The target is the lipopolysaccharide export system protein LptC from Thioalkalivibrio.

Target sequence: MSLRRASIVLVATTVTALGFWLGRDVEQRLEVFISPAPDTPELYMEQFTLTVTGADGLPRHSIRGERMEQYQLDGSSLVETPVMVMNQPDAPDWTLNAEQAWVSPDGEEVRLYGAVHMSRPEGPAHATVDIHTRDVTVWPEPQRAESEAPVQVRSPQYQVDGTGLRADLQTSILELLHDADATYFP

Starting minibinder sequence: SRIRIDLPPPDEFRVNGVPLRPEREPGLEPYSEQRQEITAPDGSRFAVVYVFEYGELVAIKVEQLPRLPQ

The predicted pose of the binder on its target:
Amino acid sequence: MSLRRASIVLVATTVTALGFWLGRDVEQRLEVFISPAPDTPELYMEQFTLTVTGADGLPRHSIRGERMEQYQLDGSSLVETPVMVMNQPDAPDWTLNAEQAWVSPDGEEVRLYGAVHMSRPEGPAHATVDIHTRDVTVWPEPQRAESEAPVQVRSPQYQVDGTGLRADLQTSILELLHDADATYFP
Amino acid sequence: SRIRIDLPPPDEFRVNGVPLRPEREPGLEPYSEQRQEITAPDGSRFAVVYVFEYGELVAIKVEQLPRLPQ
Repeated sequence: MSLRRASIVLVATTVTALGFWLGRDVEQRLEVFISPAPDTPELYMEQFTLTVTGADGLPRHSIRGERMEQYQLDGSSLVETPVMVMNQPDAPDWTLNAEQAWVSPDGEEVRLYGAVHMSRPEGPAHATVDIHTRDVTVWPEPQRAESEAPVQVRSPQYQVDGTGLRADLQTSILELLHDADATYFP
Repeated sequence: SRIRIDLPPPDEFRVNGVPLRPEREPGLEPYSEQRQEITAPDGSRFAVVYVFEYGELVAIKVEQLPRLPQ
């Protein structure tokens, strides 16, 4: 018996946080059964949202998706249609969309697979920014993101193209690694 | 060989820490360009084009230049 069927029932209505790998202070209410067989029980959720909060009770980042499976053997997770939000104290949040994600057991590394859209909406001091790339690695705690793929950055005030990206989402500094060009519209 | 861009832009547009400012005052032509090449402190090279319309700066275009052959 795989944990998959049991996890579907457990996820259906009540589990909104997997605190150990995302939320520092939240206990899991889910029961995990250890199986001696190769079909090791898995924990999974559908239509989920997991939020990590700081000691002040304010959100730092979150991840939601259509489906998540957590592997009992190493605690890693696969997420279908993930949406990550990186909360900013003094600026609009960054939102990252992808086709699939892998989340490390401690939640310190997230790998976004496929087409990735990173965006920050208009704020009092800034226009909207949209970034299109592929296969992005994210470190949620320092709020950094990296990719080796082609990158397009679009904003009313500038357009940037290149290959390879290193982004510091806290400071909103982007580095384009190769073949970069940019146009700024004052 | 990188382009670093602050998002949102500060008071001035910067590429790899180098502020981008035209070297000369533009005339009042309907269209003009000024070109410069910049070498950033890390050794990366960029071509910059400032586009003016009737004396107003309307675009700054930046292209990374290849390194010189070894």

Every structure and binding outcome here is a computed prediction, not a measurement.

The first step makes two substitutions in the binder, Ile5 to Trp and Leu7 to Gly. Ile5, in the first strand, rests on target Val160, while Leu7, in the following loop, lies against target Tyr158, Ser172 and Leu174. The bottom line on this pair is poorer predicted binding, so the start remains the working design. The variant cannot be placed reliably on the target. Tryptophan may be too bulky, or glycine may give up useful packing, but the two effects cannot be separated.

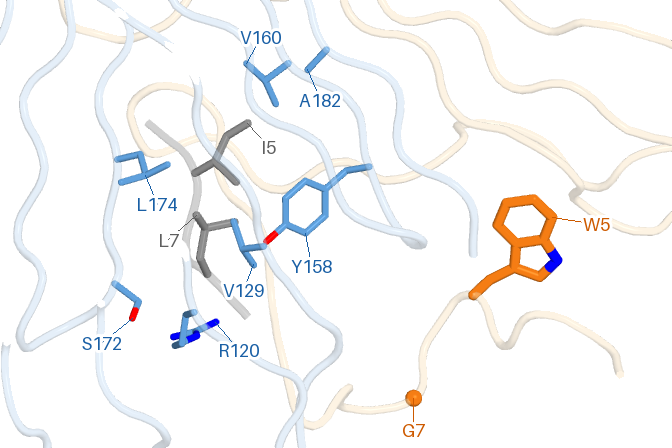
Ile5 to Trp and Leu7 to Gly, laid onto the earlier pose near target Tyr158, Val160 and Leu174, with old side chains gray, new ones orange and target residues blue. The close-ups each come from a single predicted structure, whose polar contacts are dashed; the discussion ignores those that don't recur across predictions.

The next step pairs Pro8 to Leu with Leu57 to Tyr. The loop residue Pro8 touches target His126, and Leu57, in the binder's fourth strand, meets target Pro186. In this variant, the modeled association is weaker than in the working design, and neither substitution is kept. No trustworthy pose emerges to explain why, though losing proline's stiffness or crowding position 57 could contribute.

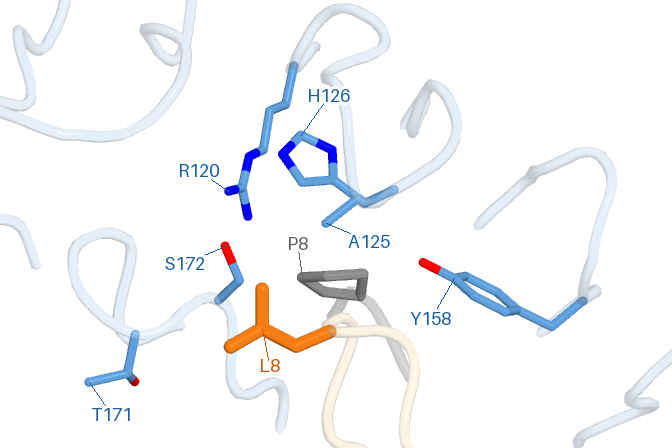
Pro8 to Leu, with target Arg120, His126, Tyr158 and Ser172.

Glu63 to Lys reverses a charge on the fourth strand, where the glutamate only grazes target Ala180 and Asp181. In terms of predicted binding, it is neither a gain nor a loss, and Glu63 stays. Lysine makes equally little contact, so this side chain is probably too peripheral for its charge to matter.

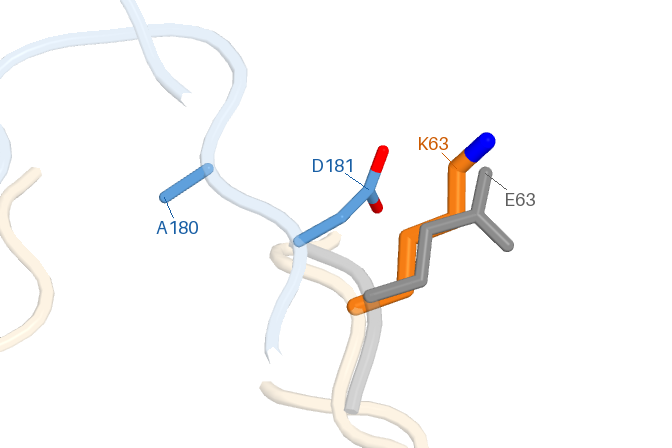
Glu63 to Lys, beside target Ala180 and Asp181.

Arg2 to Gly removes a long side chain near the binder's N-terminus. The arginine forms a salt bridge with target Glu175 and leans on target Leu177, while also lying close to the target's positive Arg166. The modeled complex suggests that this substitution tightens binding greatly, and the variant becomes the working design.

Gly2 makes a backbone hydrogen bond to target Glu175. Elsewhere, binder Gln64 settles against target Ala180, and binder Arg4 loses touch with target Ile173. Relief from repulsion between the two arginines, perhaps helped by a more flexible backbone, appears to outweigh the lost salt bridge.

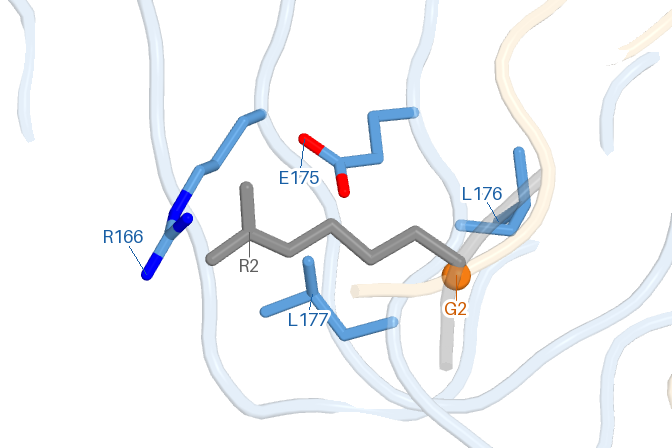
Arg2 to Gly, with target Arg166, Glu175 and Leu177.

Lys61 to Gly also removes a long, positive side chain, this one lying against target Thr183 from the fourth strand. Bearing this substitution, the binder is predicted to hold the target far less strongly, so Lys61 is retained. Gly61 hardly reaches target Ala182 and Thr183, and the hydrogen bond from binder Gly2 to target Glu175 disappears. Besides giving up packing, glycine is a poor strand former and may unsettle a stretch that pairs with the target's backbone.

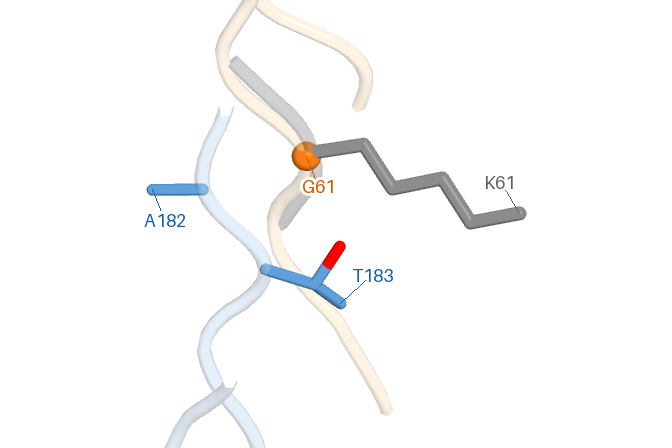
Lys61 to Gly, opposite target Ala182 and Thr183.

Ile5 to Phe enlarges a residue that, in the working design, nestles against target Tyr158 and Val160 and pairs with the backbone of target Leu174. From what the model says, this likely diminishes binding, and it is set aside. Phe5 keeps the backbone bond and the Val160 contact but trades target Tyr158 for Leu176. An aromatic ring may fit this space less well than isoleucine's compact, branched shape.

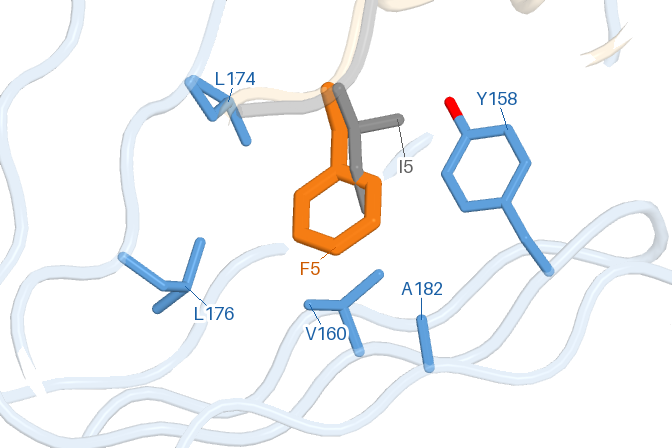
Ile5 to Phe, among target Tyr158, Val160, Leu174 and Leu176.

Ile3 to Phe makes the same exchange earlier in the strand, where Ile3 touches target Ala180 and shares a backbone hydrogen bond with target Leu176. The upshot is poorer predicted binding, and the working design is unchanged. The ring preserves both interactions and also reaches target Ala182, while binder Gln64 loses a hydrogen bond to the backbone of target Asp179. That loss may offset the extra packing in this setting.

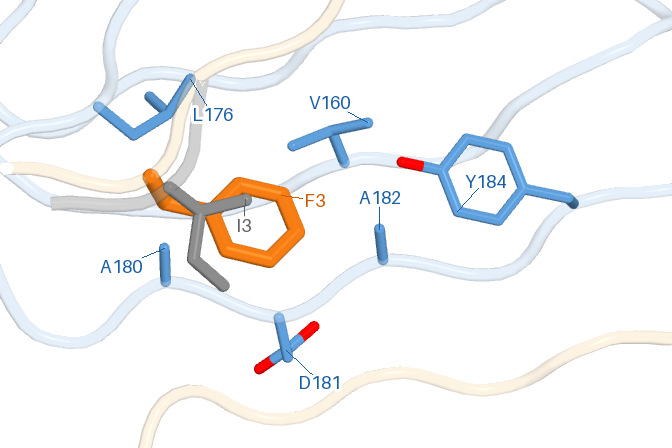
Ile3 to Phe, with target Leu176, Ala180 and Ala182.

Ser1 to His alters the very tip of the binder, which only brushes target Glu175 and Leu177. In the His1 variant, computed binding is about as strong as in the working design, so serine stays. Histidine remains just as loosely engaged. The hydrogen bond from binder Gly2 to target Glu175 is lost with no evident penalty, which suggests that it was not the main benefit of Arg2 to Gly.

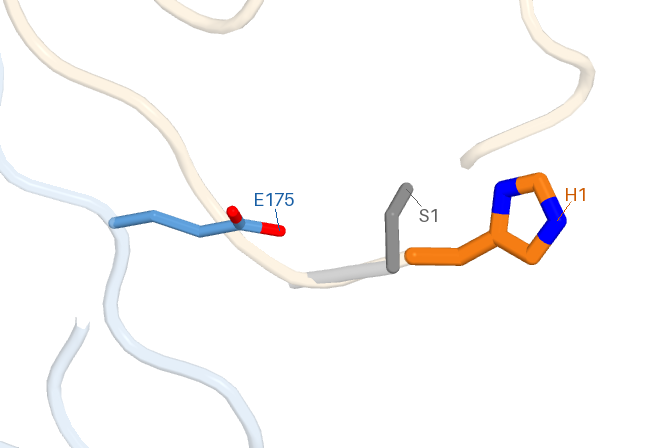
Ser1 to His, near target Glu175.

Another step combines Ile5 to Phe with Leu7 to Ile. Ile5 contacts target Tyr158 and Val160, and Leu7 sits against target Val129, Tyr158 and Leu174. For predicted binding, the pair is a setback from the working design and is dropped.

The contacts do not explain this. Phe5 adds packing against target Leu174 and Leu176, while Ile7 adds contact with target Ser172 and a backbone hydrogen bond to target Arg120. Since Phe5 was unfavorable alone, it is the likelier culprit.

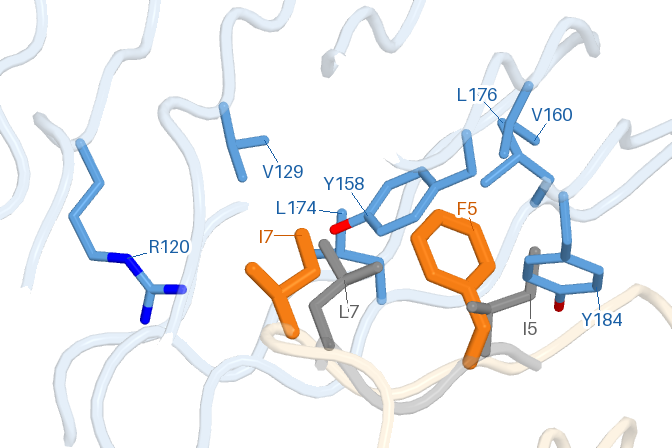
Ile5 to Phe and Leu7 to Ile, with target Arg120, Val129, Tyr158, Val160 and Leu174.

Next, Ile3 to Phe comes together with Pro8 to Asp. Beforehand, Ile3 rests on target Ala180 and Pro8 on target His126. The modeled complex points to tighter binding, and both substitutions enter the working design.

Phe3 again reaches target Ala182, while Asp8 forms a salt bridge with target Arg120 and a hydrogen bond with target Ser172. Binder Leu7 gains contact with target Trp94 and a backbone hydrogen bond to target Tyr158, although binder Ala59 and Gln64 give up some interactions. Because Phe3 alone did worse on the same background, Asp8 appears to make the difference, probably by offering the target's arginine an opposite charge.

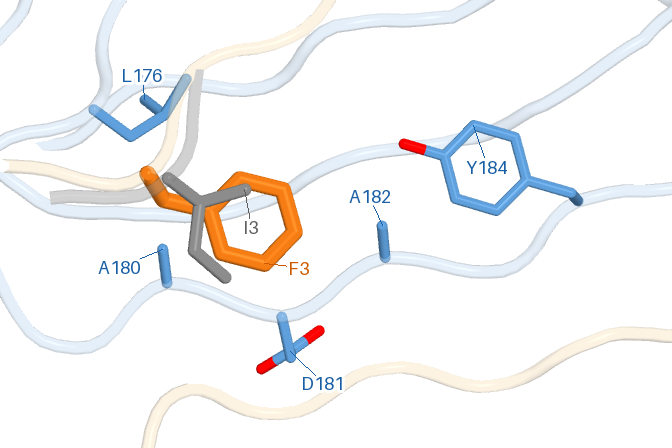
Ile3 to Phe, beside target Leu176, Ala180, Ala182 and Tyr184.

Leu7 to Ile is now made by itself. At this point the leucine touches target Trp94, Val129, Tyr158, Ser172 and Leu174. With this substitution, the binder is expected to grip the target more strongly, and Ile7 is carried forward.

The backbone hydrogen bonds at this position survive, while packing shifts away from target Val129 and Tyr158 and onto Ile173. Binder Phe3 now presses on target Leu176, and binder Ile5 on target Tyr158, though Asp8 loses its hydrogen bond to target Ser172. Leucine and isoleucine are the same size, so the gain plausibly comes from shape, with branching nearer the backbone helping to seat the adjacent strand.

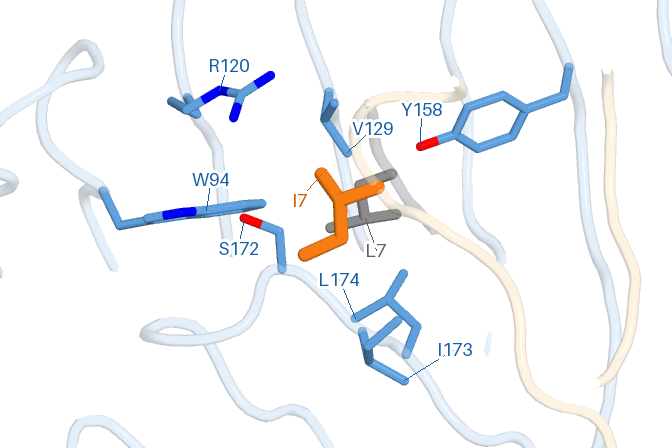
Leu7 to Ile, among target Trp94, Tyr158, Ser172, Ile173 and Leu174.

Phe3 to Ile and Ile5 to Val together shrink two side chains on the first strand. Phe3 covers target Leu176, Ala180 and Ala182, and Ile5 meets target Tyr158 and Leu174. According to the model, the pair likely weakens binding, and it is not adopted. Backbone pairing holds, but Ile3 now lies on target Ala180 and Asp181, and Val5 on target Val160. The smaller residues may leave the hydrophobic surface underfilled, though neither can be blamed individually.

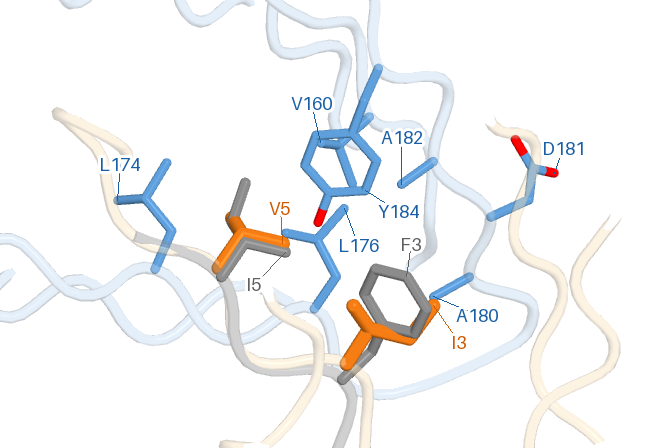
Phe3 to Ile and Ile5 to Val, with target Val160, Leu174, Leu176 and Ala180.

Ile60 to Phe changes a fourth-strand residue that pairs with the backbone of target Tyr184 and fits against both that tyrosine and target Pro186. The bottom line is far poorer predicted binding, so Ile60 stays. Phe60 keeps the Tyr184 interactions but loses Pro186, and binder Phe13 parts from target Phe185. The ring may disrupt a snug hydrophobic cluster, although these modest contact changes only partly account for so large a drop.

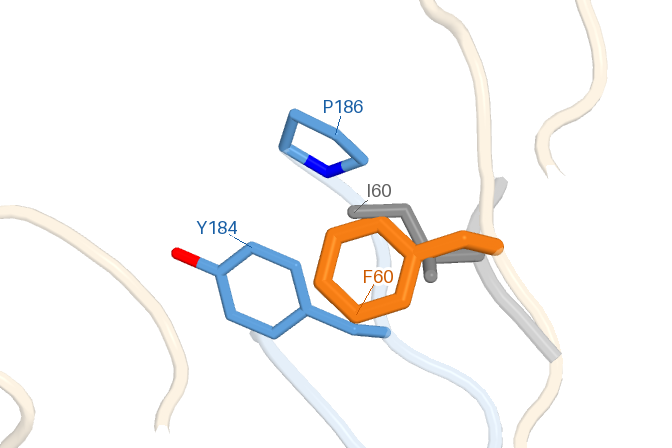
Ile60 to Phe, beside target Tyr184 and Pro186.

Phe3 to Asp puts a short acidic side chain where the ring lies across target Leu176, Ala180 and Ala182. In this variant, predicted binding is far weaker than in the working design, which keeps Phe3. The model finds no dependable arrangement for the complex. A likely reason is that aspartate loses the ring's packing and brings a charge into a nonpolar patch, where shedding water is costly.

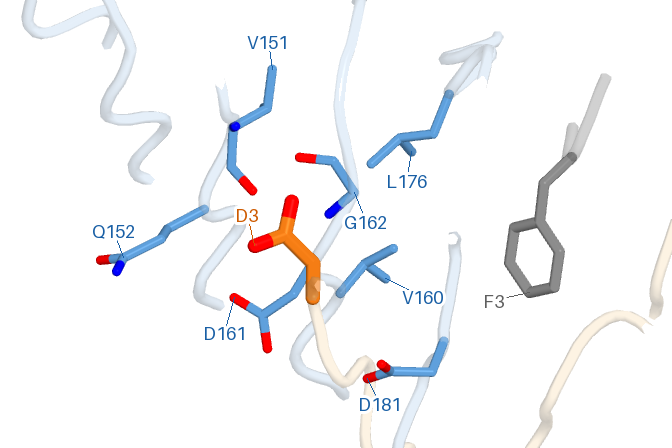
Phe3 to Asp, laid onto the earlier pose near target Val160, Asp161, Leu176 and Asp181.

Phe13 to Met swaps a ring for a flexible chain in a binder loop, where the phenylalanine touches target Gln157, Tyr184, Phe185 and Pro186. In terms of modeled binding, this is a move backward, and Phe13 remains. Of those partners, methionine keeps only Tyr184, and binder Phe3 and Ile7 also shift their packing. A broad, flat ring seems better able to span this end of the target.

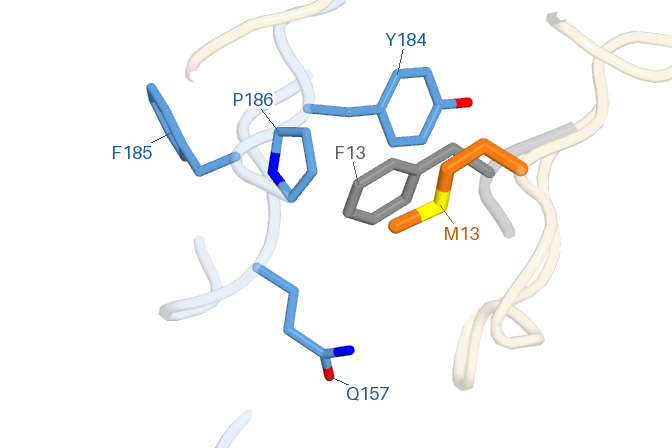
Phe13 to Met, with target Gln157, Tyr184, Phe185 and Pro186.

The best design in the series carries Arg2 to Gly, Ile3 to Phe, Leu7 to Ile and Pro8 to Asp. It ranks far above the start in predicted binding, and its interface is modeled with confidence.

Final sequence: SGFRIDIDPPDEFRVNGVPLRPEREPGLEPYSEQRQEITAPDGSRFAVVYVFEYGELVAIKVEQLPRLPQ

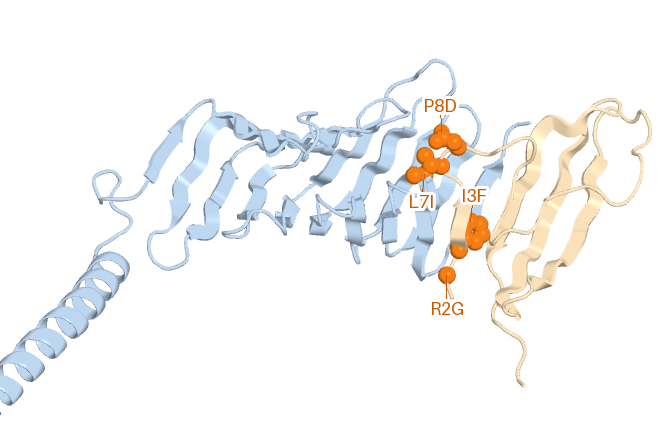
The whole final complex, with the target pale blue, the binder pale orange and side chains that differ from the start as orange spheres.

The predictions favor a binder that pairs backbone to backbone with two stretches of LptC. Binder positions 3, 5 and 7 bond to target Leu176, Leu174 and Ser172, while positions 60, 62 and 64 bond to target Tyr184, Ala182 and Ala180. On that framework they favor closely fitted hydrophobic side chains: isoleucine at 5, 7 and 60, phenylalanine at 13, and phenylalanine at 3 in the company of Asp8. They also favor matching the local charge, with that aspartate facing target Arg120 and glycine replacing the arginine at position 2, near target Arg166.

The predictions argue against aromatic rings at binder positions 5 and 60, an acid at 3, shrinking 3 and 5 together, and glycine at 61, where lysine lies against target Thr183. Binder positions 1 and 63 scarcely reach the target, and the substitutions tried there make little predicted difference.